A tyrosine on a β-strand, flanked by hydrophobic and acidic side chains, marks the site considered here on profilin from Actinomycetes. The site spans strands and a neighboring helix, and an 80-residue minibinder lays two helices across it. All structures and binding outcomes that follow are computed predictions, not measurements.

Target sequence: MNDWQHYVDHDLIGSGKVNRAAIVGLDGGIVAASEGYTLSREEQLSLIEGFKDLARVQANGIRLAGRKFFVIQDDPSSIYAKKHADGATVVKTFRCIIVAEYDAPIQMTESVAIVESFADDLRKAGD

Starting binder: NDPTNAGVPPIERERRRLRLEFAQALYDAGLRMKGKDHQIWSVRLRVAHKILRSPGMKSEPAKALRALVEQELAEAAASQ

Predicted complex (target, then binder):
């Protein structure tokens, strides 16, 4: 049995490379989120639909918790984005979408590696 | 003047610059984890590789970095 809140709090936030994170179901709905981190329903659905239309994501960026990010890299499973020195990693697995933001002085290289490694672990477990 | 930027909109040129900078940083950070944390090492290389395979990543520095990343990935596969 998965403890999604534990994953957010321990594997993502506890890494020291993610300041706020959420796990979103593929049909929408917040499965777990770090304290105080709120993604609107529109933002959740835009991420889900965005993985189906990456050209639009690349052109328009992504919005998380009201903040707009410039998309650097996008593919069917991942969106990496920046807002000034801060950034976001969005990764789709078999069953969920992981959303993770970091603030400076954390580097995108550090945060992306944590989030992608966590996504790999979920995929190995069938998630 | 990089000829691979001819006719490329400024925002796409900036995206390509950031991709290269990020891929280089992933490669360098990946090497620092070699022999210490196989999962983080391989993840960093994999992410760098997919960035360098993105459309428009055809400058000489991008090609050179991609070759280095591919060499490391081949070594990682052989050591599994």

Binder helix 1 runs from the target's Phe70 and Ile72 toward Thr109, placing its own Phe22 against that tyrosine, Tyr80. Helix 2 faces the target's acidic Asp75, Glu116, Asp120 and Asp121. Each round mutates the best binder so far, the incumbent. Residues discussed with numbers up to 54 belong to the binder, and those from 58 upward to the target.

In round 1, the binder carrying F22Y+L26F+R44W+V47M is predicted to be strongly disfavored relative to the incumbent. Phe22 sits among the target's Tyr80, Met108, Thr109 and Val112, whereas Tyr22 keeps Met108 and turns toward Ile72 and Lys82. Met47 loses Tyr80 and Val112, and Gln39 loses its hydrogen bonds. Although Phe26 and Trp44 find new contacts, the added bulk probably unseats the helices.

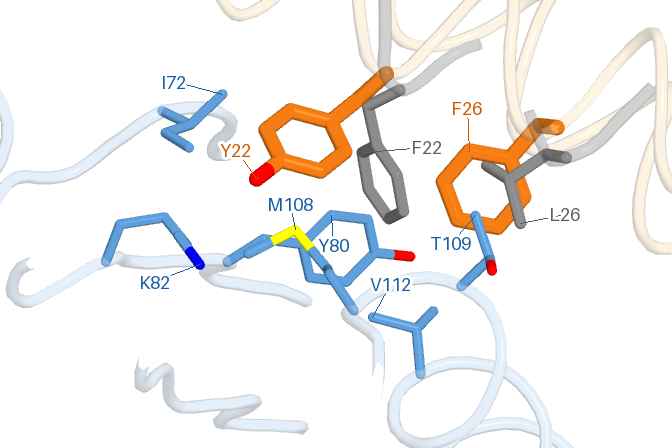
F22Y and L26F near target Tyr80, Met108 and Val112, with old side chains gray, new ones orange and target residues blue. Dashes in these pictures mark polar contacts in a single prediction; the text goes by what most predictions agree on, which may be fewer bonds.

Round 2, R19Q+Q39K, is predicted to be binding-neutral. Gln19 reproduces the arginine's hydrogen bonds to the target's Ile72 backbone and Gln73, suggesting that charge is dispensable there. Lys39, on helix 2, keeps the bond to Ser117 and converts the one to Asp121 into a salt bridge. The starting design remains the incumbent.

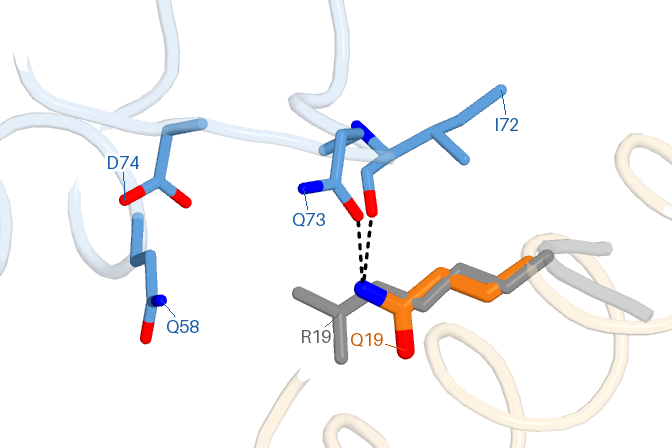
R19Q beside target Ile72 and Gln73.

Once E12R+F22L+I51V+S54G is in the sequence, in round 3, predicted affinity is about unchanged. Leu22 retains the target's Tyr80, Met108 and Thr109, missing only Val112, and Val51 still meets Gln73. Position 12 had little contact to lose. Gln73 gives up its hydrogen bonds to binder positions 19 and 54, apparently at little net cost. Nothing is carried forward.

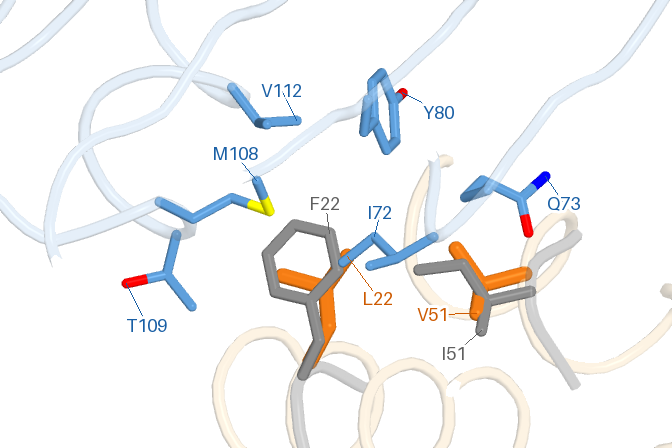
F22L and I51V with target Gln73, Tyr80 and Met108.

With R19S+K50E, in round 4, the binder is expected to bind far less tightly. Lys50 on helix 2 forms salt bridges with the target's Asp75 and Glu116 and hydrogen bonds with Ser78 and Tyr80. Glu50 forfeits all of these and brings a negative charge close to Asp75. Repulsion is a likely cause, although Ser19 also sheds contacts, keeping only the bond to the Ile72 backbone.

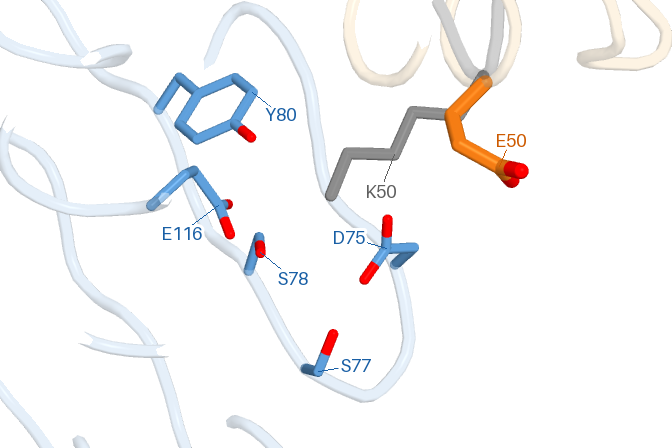
K50E among target Asp75, Ser78, Tyr80 and Glu116.

In round 5, the I11M+R15F+F22L+R46T variant's modelled engagement with the target fades sharply. Phe15 cannot donate the hydrogen bonds that Arg15 makes to the backbone of target Gln58 and Val71. Thr46 loses the salt bridges to Glu116 and Asp120, and Met11 leaves Phe70. Because Leu22 was tolerated in round 3, suspicion falls on these other mutations.

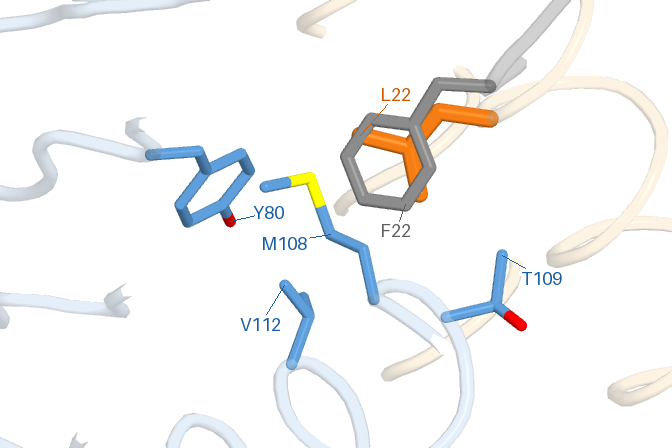
F22L against target Tyr80, Met108, Thr109 and Val112.

For the binder carrying K50R+I51A, in round 6, predicted association is on par with the incumbent, which stays. Arg50 preserves the salt bridges to the target's Asp75 and Glu116 while dropping the contacts with Ser78 and Tyr80, and Ala51 only grazes Gln73. Positive charge thus seems to be what matters most at position 50.

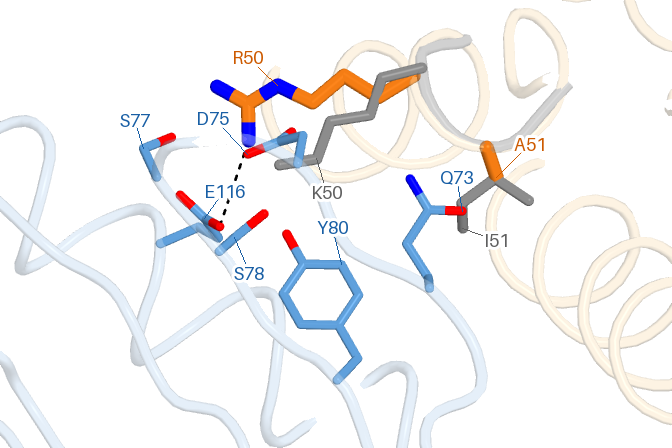
K50R and I51A near target Gln73, Asp75 and Glu116.

Round 7, F22M+L26Q+V47W+K50E, is a large predicted loss for binding. The variant has no reliable modelled placement, so its contacts cannot be read. Plausible liabilities include the repeated charge reversal at position 50 and a tryptophan where Val47 fitted among the target's Tyr80, Val112 and Glu116.

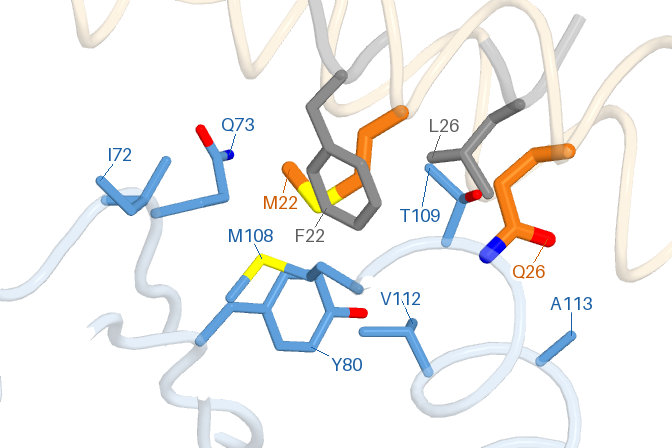
F22M and L26Q with target Tyr80, Thr109 and Val112.

Once I11R+R19E is introduced, in round 8, computed affinity is much lower. Arg11 abandons the target's Phe70, an aromatic surface better suited to isoleucine. Glu19 has no side-chain donor for a backbone carbonyl and scarcely reaches Ile72 or Gln73. The unmutated Arg15 also loses its backbone hydrogen bonds, suggesting that this whole stretch of helix 1 loosens.

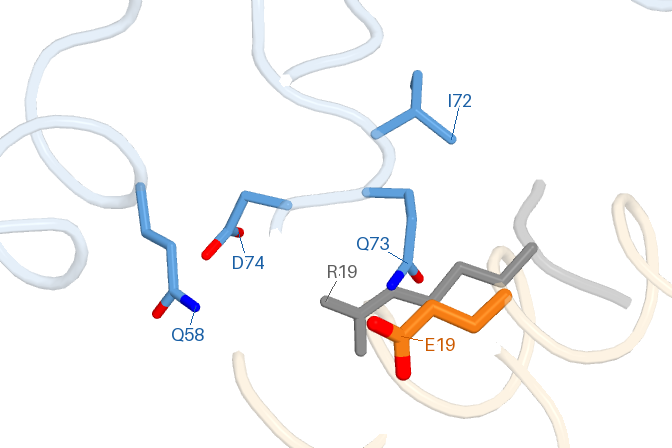
R19E facing target Ile72, Gln73 and Asp74.

With R15Q+F22L+Q39N+V43T, in round 9, the binder is expected to bind about as tightly as the incumbent, which is retained. Gln15 still hydrogen-bonds to the backbone of target Gln58 and Val71, so a neutral donor can apparently stand in for arginine. Asn39 keeps the bond to Ser117 but not Asp121, Thr43 stays against Ser117, and Leu22 sits as it did before.

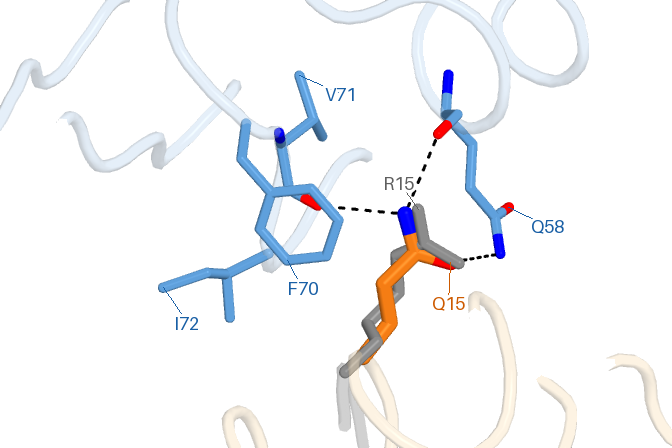
R15Q with target Gln58, Phe70, Val71 and Ile72.

In round 10, the F22W+I40L+V47Y+S54T variant's predicted engagement falls away steeply, and its position on the target is uncertain. Binder positions 22 and 47 both face the target's Tyr80 and Val112. Enlarging them together may overfill that space, but there are no dependable contacts to confirm this.

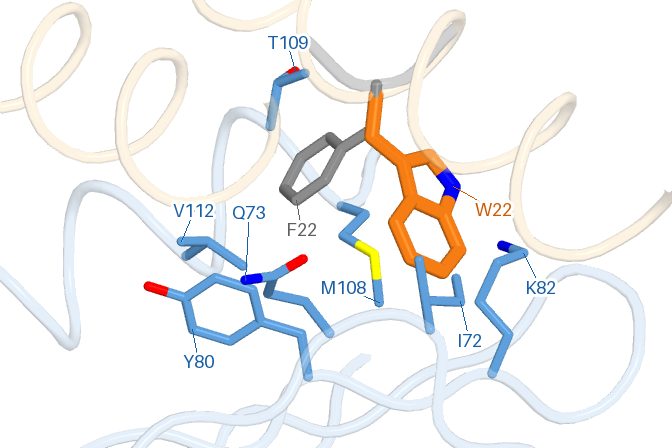
F22W near target Tyr80, Met108 and Val112, with the variant laid onto the incumbent's pose.

Round 11 brings I11M+R19K+V43T+K50L, and the modelled association is heavily disfavored. Leu50 touches the target's Asp75 but offers neither charge nor hydrogen bonds, and Lys19 rests on Ile72 without the arginine's polar links. Met11 holds on to Phe70, and Thr43 gains a hydrogen bond to Ser117. The damage therefore probably lies at positions 50 and 19.

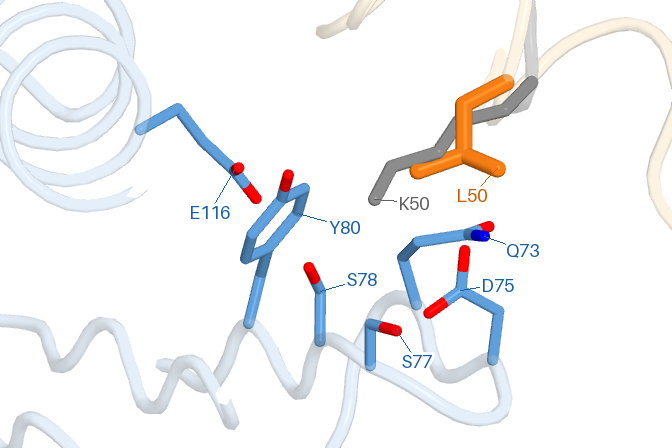
K50L beside target Asp75, Tyr80 and Glu116.

Round 12, I11V+R15K+V47L+K50D, is a severe predicted loss. Asp50, like glutamate earlier, confronts the target's Asp75 with its own charge. Val11 falls short of Phe70, Lys15 keeps the backbone bond to Gln58 but not Val71, and Leu47 loses Tyr80 and Val112. With both helices weakened, no single mutation can be blamed.

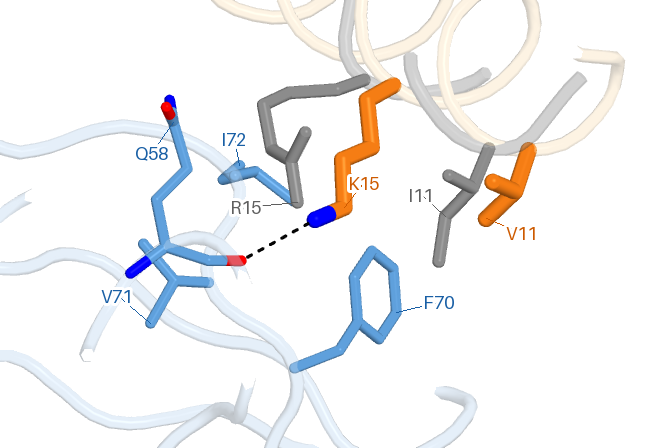
R15K and I11V near target Gln58, Phe70 and Val71.

Once R15F+K50L is in place, in round 13, affinity is predicted to be far lower. Phe15 leans on the target's Phe70 and Leu50 on Asp75, but both positions lose all their polar bonds. The binder's Ile11 also slips off Phe70, and Leu18 off Ile72. Hydrophobic contact seems a poor substitute where the target presents backbone carbonyls and carboxylates.

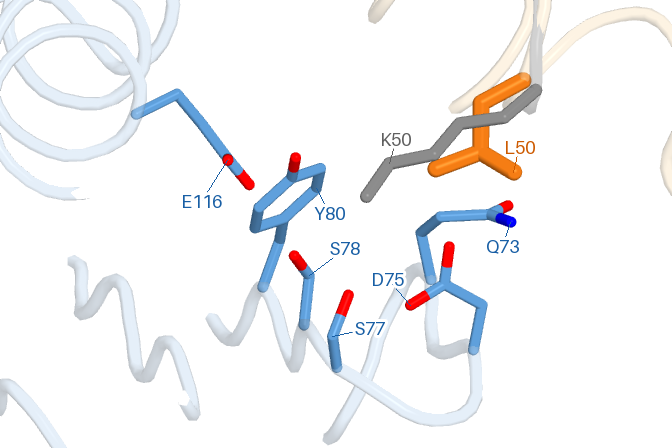
K50L with target Asp75, Ser78 and Glu116.

With Q39F+I51T, in round 14, much weaker binding is expected. Phe39 lies against the target's Ser117 but cannot hydrogen-bond to it or to Asp121. Nearby, Val43 loses Ser117 and Arg46 loses its bridge to Glu116. Since Thr51 maintains its contact with Gln73, the likelier culprit is the aromatic ring on a polar patch.

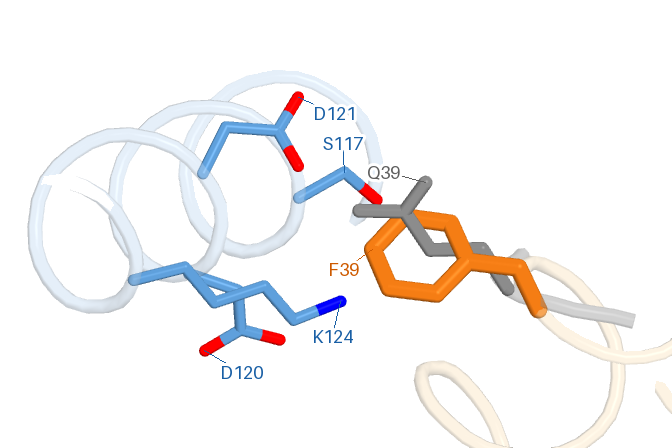
Q39F near target Ser117, Asp120 and Asp121.

In round 15, the R15K+R19G+F22Y+L26D variant's computed engagement weakens greatly. Lys15 makes neither of the arginine's backbone bonds, Gly19 has no lasting contact, and Asp26 puts a charge against the target's Thr109. Tyr22 again trades Tyr80 and Val112 for Ile72 and Lys82, and Lys50 also parts from Tyr80. The recurring shift suggests that the added hydroxyl fits poorly.

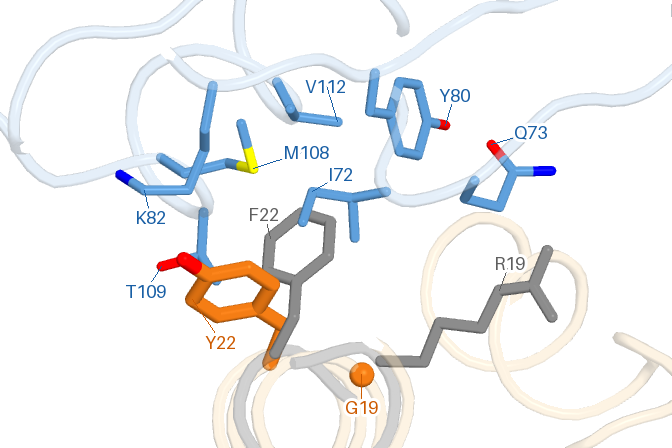
F22Y and R19G with target Ile72, Tyr80 and Lys82.

For the binder carrying L18Y+Q39E, in round 16, association is predicted to be disfavored, though less drastically. Leu18 on helix 1 covers the target's Phe70 and Ile72, while Tyr18 gives up Phe70 and reaches Lys82. Glu39 keeps the bond to Ser117 but loses Asp121, as might be expected between two acids. Either mutation could be responsible.

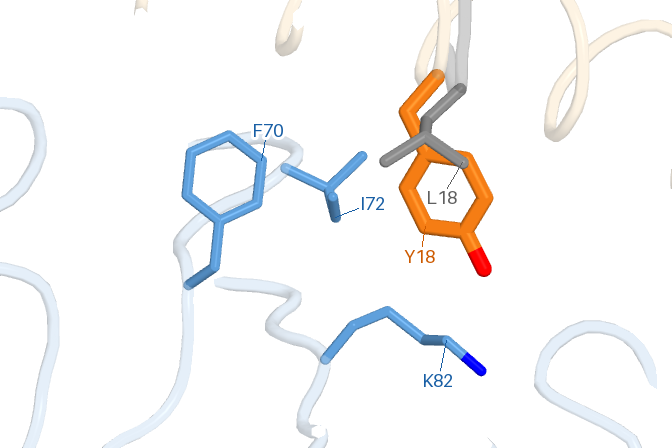
L18Y among target Phe70, Ile72 and Lys82.

Round 17, R19Q+G30A+Q39K+I51V, is a predicted gain for binding and becomes the incumbent. Gln19 keeps its hydrogen bonds to the target's Ile72 backbone and Gln73, Lys39 bridges to Asp121, and Val51 meets Gln73. R19Q+Q39K was neutral in round 2, so adding G30A and I51V makes the difference, though the contacts do not show how. Ala30 has no steady target contact but may stabilize helix 1, since alanine favors helices more than glycine does.

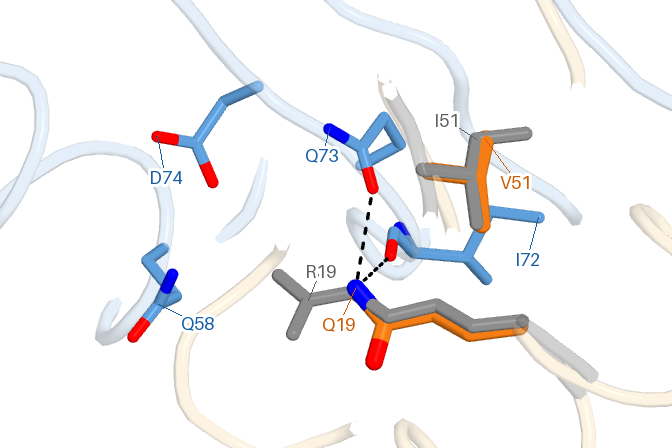
R19Q and I51V beside target Ile72 and Gln73.

Once M33E+R44M is added, in round 18, predicted affinity is higher, and this variant takes over as the incumbent. Arg44 only brushed the target's helix, whereas Met44 settles on Ala113 and the binder's Ile40 joins it. Val47 loses its contact with Glu116, and Lys50 fits less closely against Asp75 while keeping the salt bridge. Better nonpolar cover of Ala113 is a plausible explanation, but Glu33, which lies off the interface, may contribute indirectly.

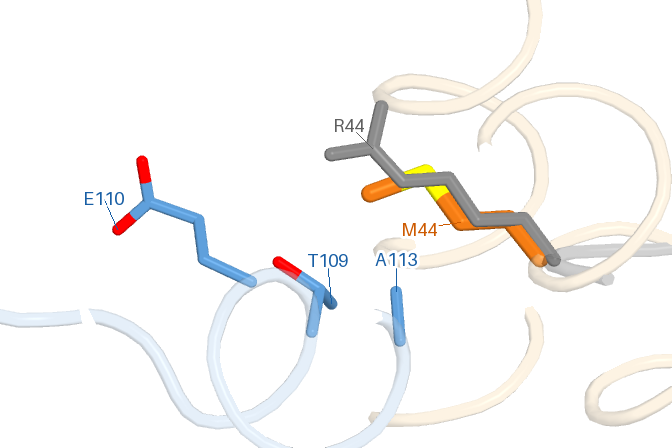
R44M near target Thr109, Glu110 and Ala113.

With L26T+V43Y+R46H+K50R, in round 19, the binder is expected to bind far less tightly than the new incumbent. His46 loses the salt bridge to the target's Asp120, and Tyr43 leaves Ala113 and Ser117 to lie against that aspartate. Thr26 still touches Thr109, and Arg50 keeps the lysine's polar bonds, which points toward positions 43 and 46.

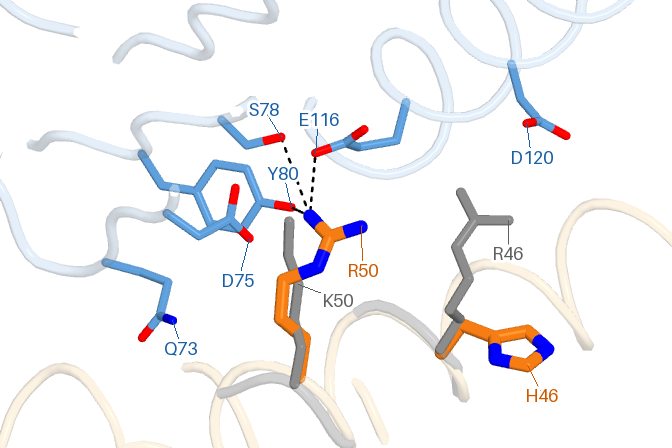
K50R and R46H with target Asp75, Glu116 and Asp120.

The best design overall is the round 18 binder, which carries R19Q+G30A+M33E+Q39K+R44M+I51V. Its interface is modelled with confidence, and it is predicted to bind far better than the start.

Final binder: NDPTNAGVPPIERERRRLQLEFAQALYDAALREKGKDHKIWSVMLRVAHKVLRSPGMKSEPAKALRALVEQELAEAAASQ

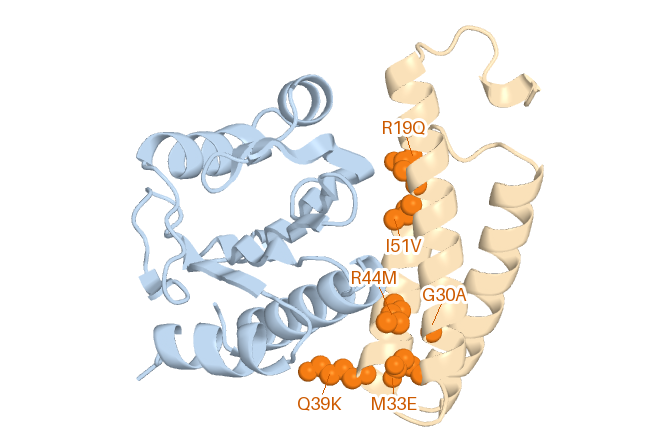
The final complex, with the target pale blue, the binder pale orange and side chains that differ from the start as orange spheres.

The predictions favor a binder with a well-fitted hydrophobic center and polar anchors around it, although every inference here rests on combined mutations. On helix 1, they favor Ile11 and Leu18 over the target's Phe70 and Ile72, and arginine or glutamine at positions 15 and 19 to bond with the target's backbone. Position 22 suits phenylalanine or leucine against Tyr80 and Met108, with Leu26 alongside on Thr109. Alanine at 30 and glutamate at 33 accompany the gains without steady target contact.

On helix 2, the predictions favor lysine or arginine at position 50 for the target's Asp75 and Glu116, Arg46 for Asp120, and lysine or an amide at 39 near Ser117 and Asp121. Compact side chains suit positions 43, 47 and 51, while Ile40 and Met44 cover Ala113. They disfavor acids at positions 19, 39 and 50, hydrophobic replacements for the polar anchors at 15, 39 and 50, and larger side chains at 18, 22, 43 and 47.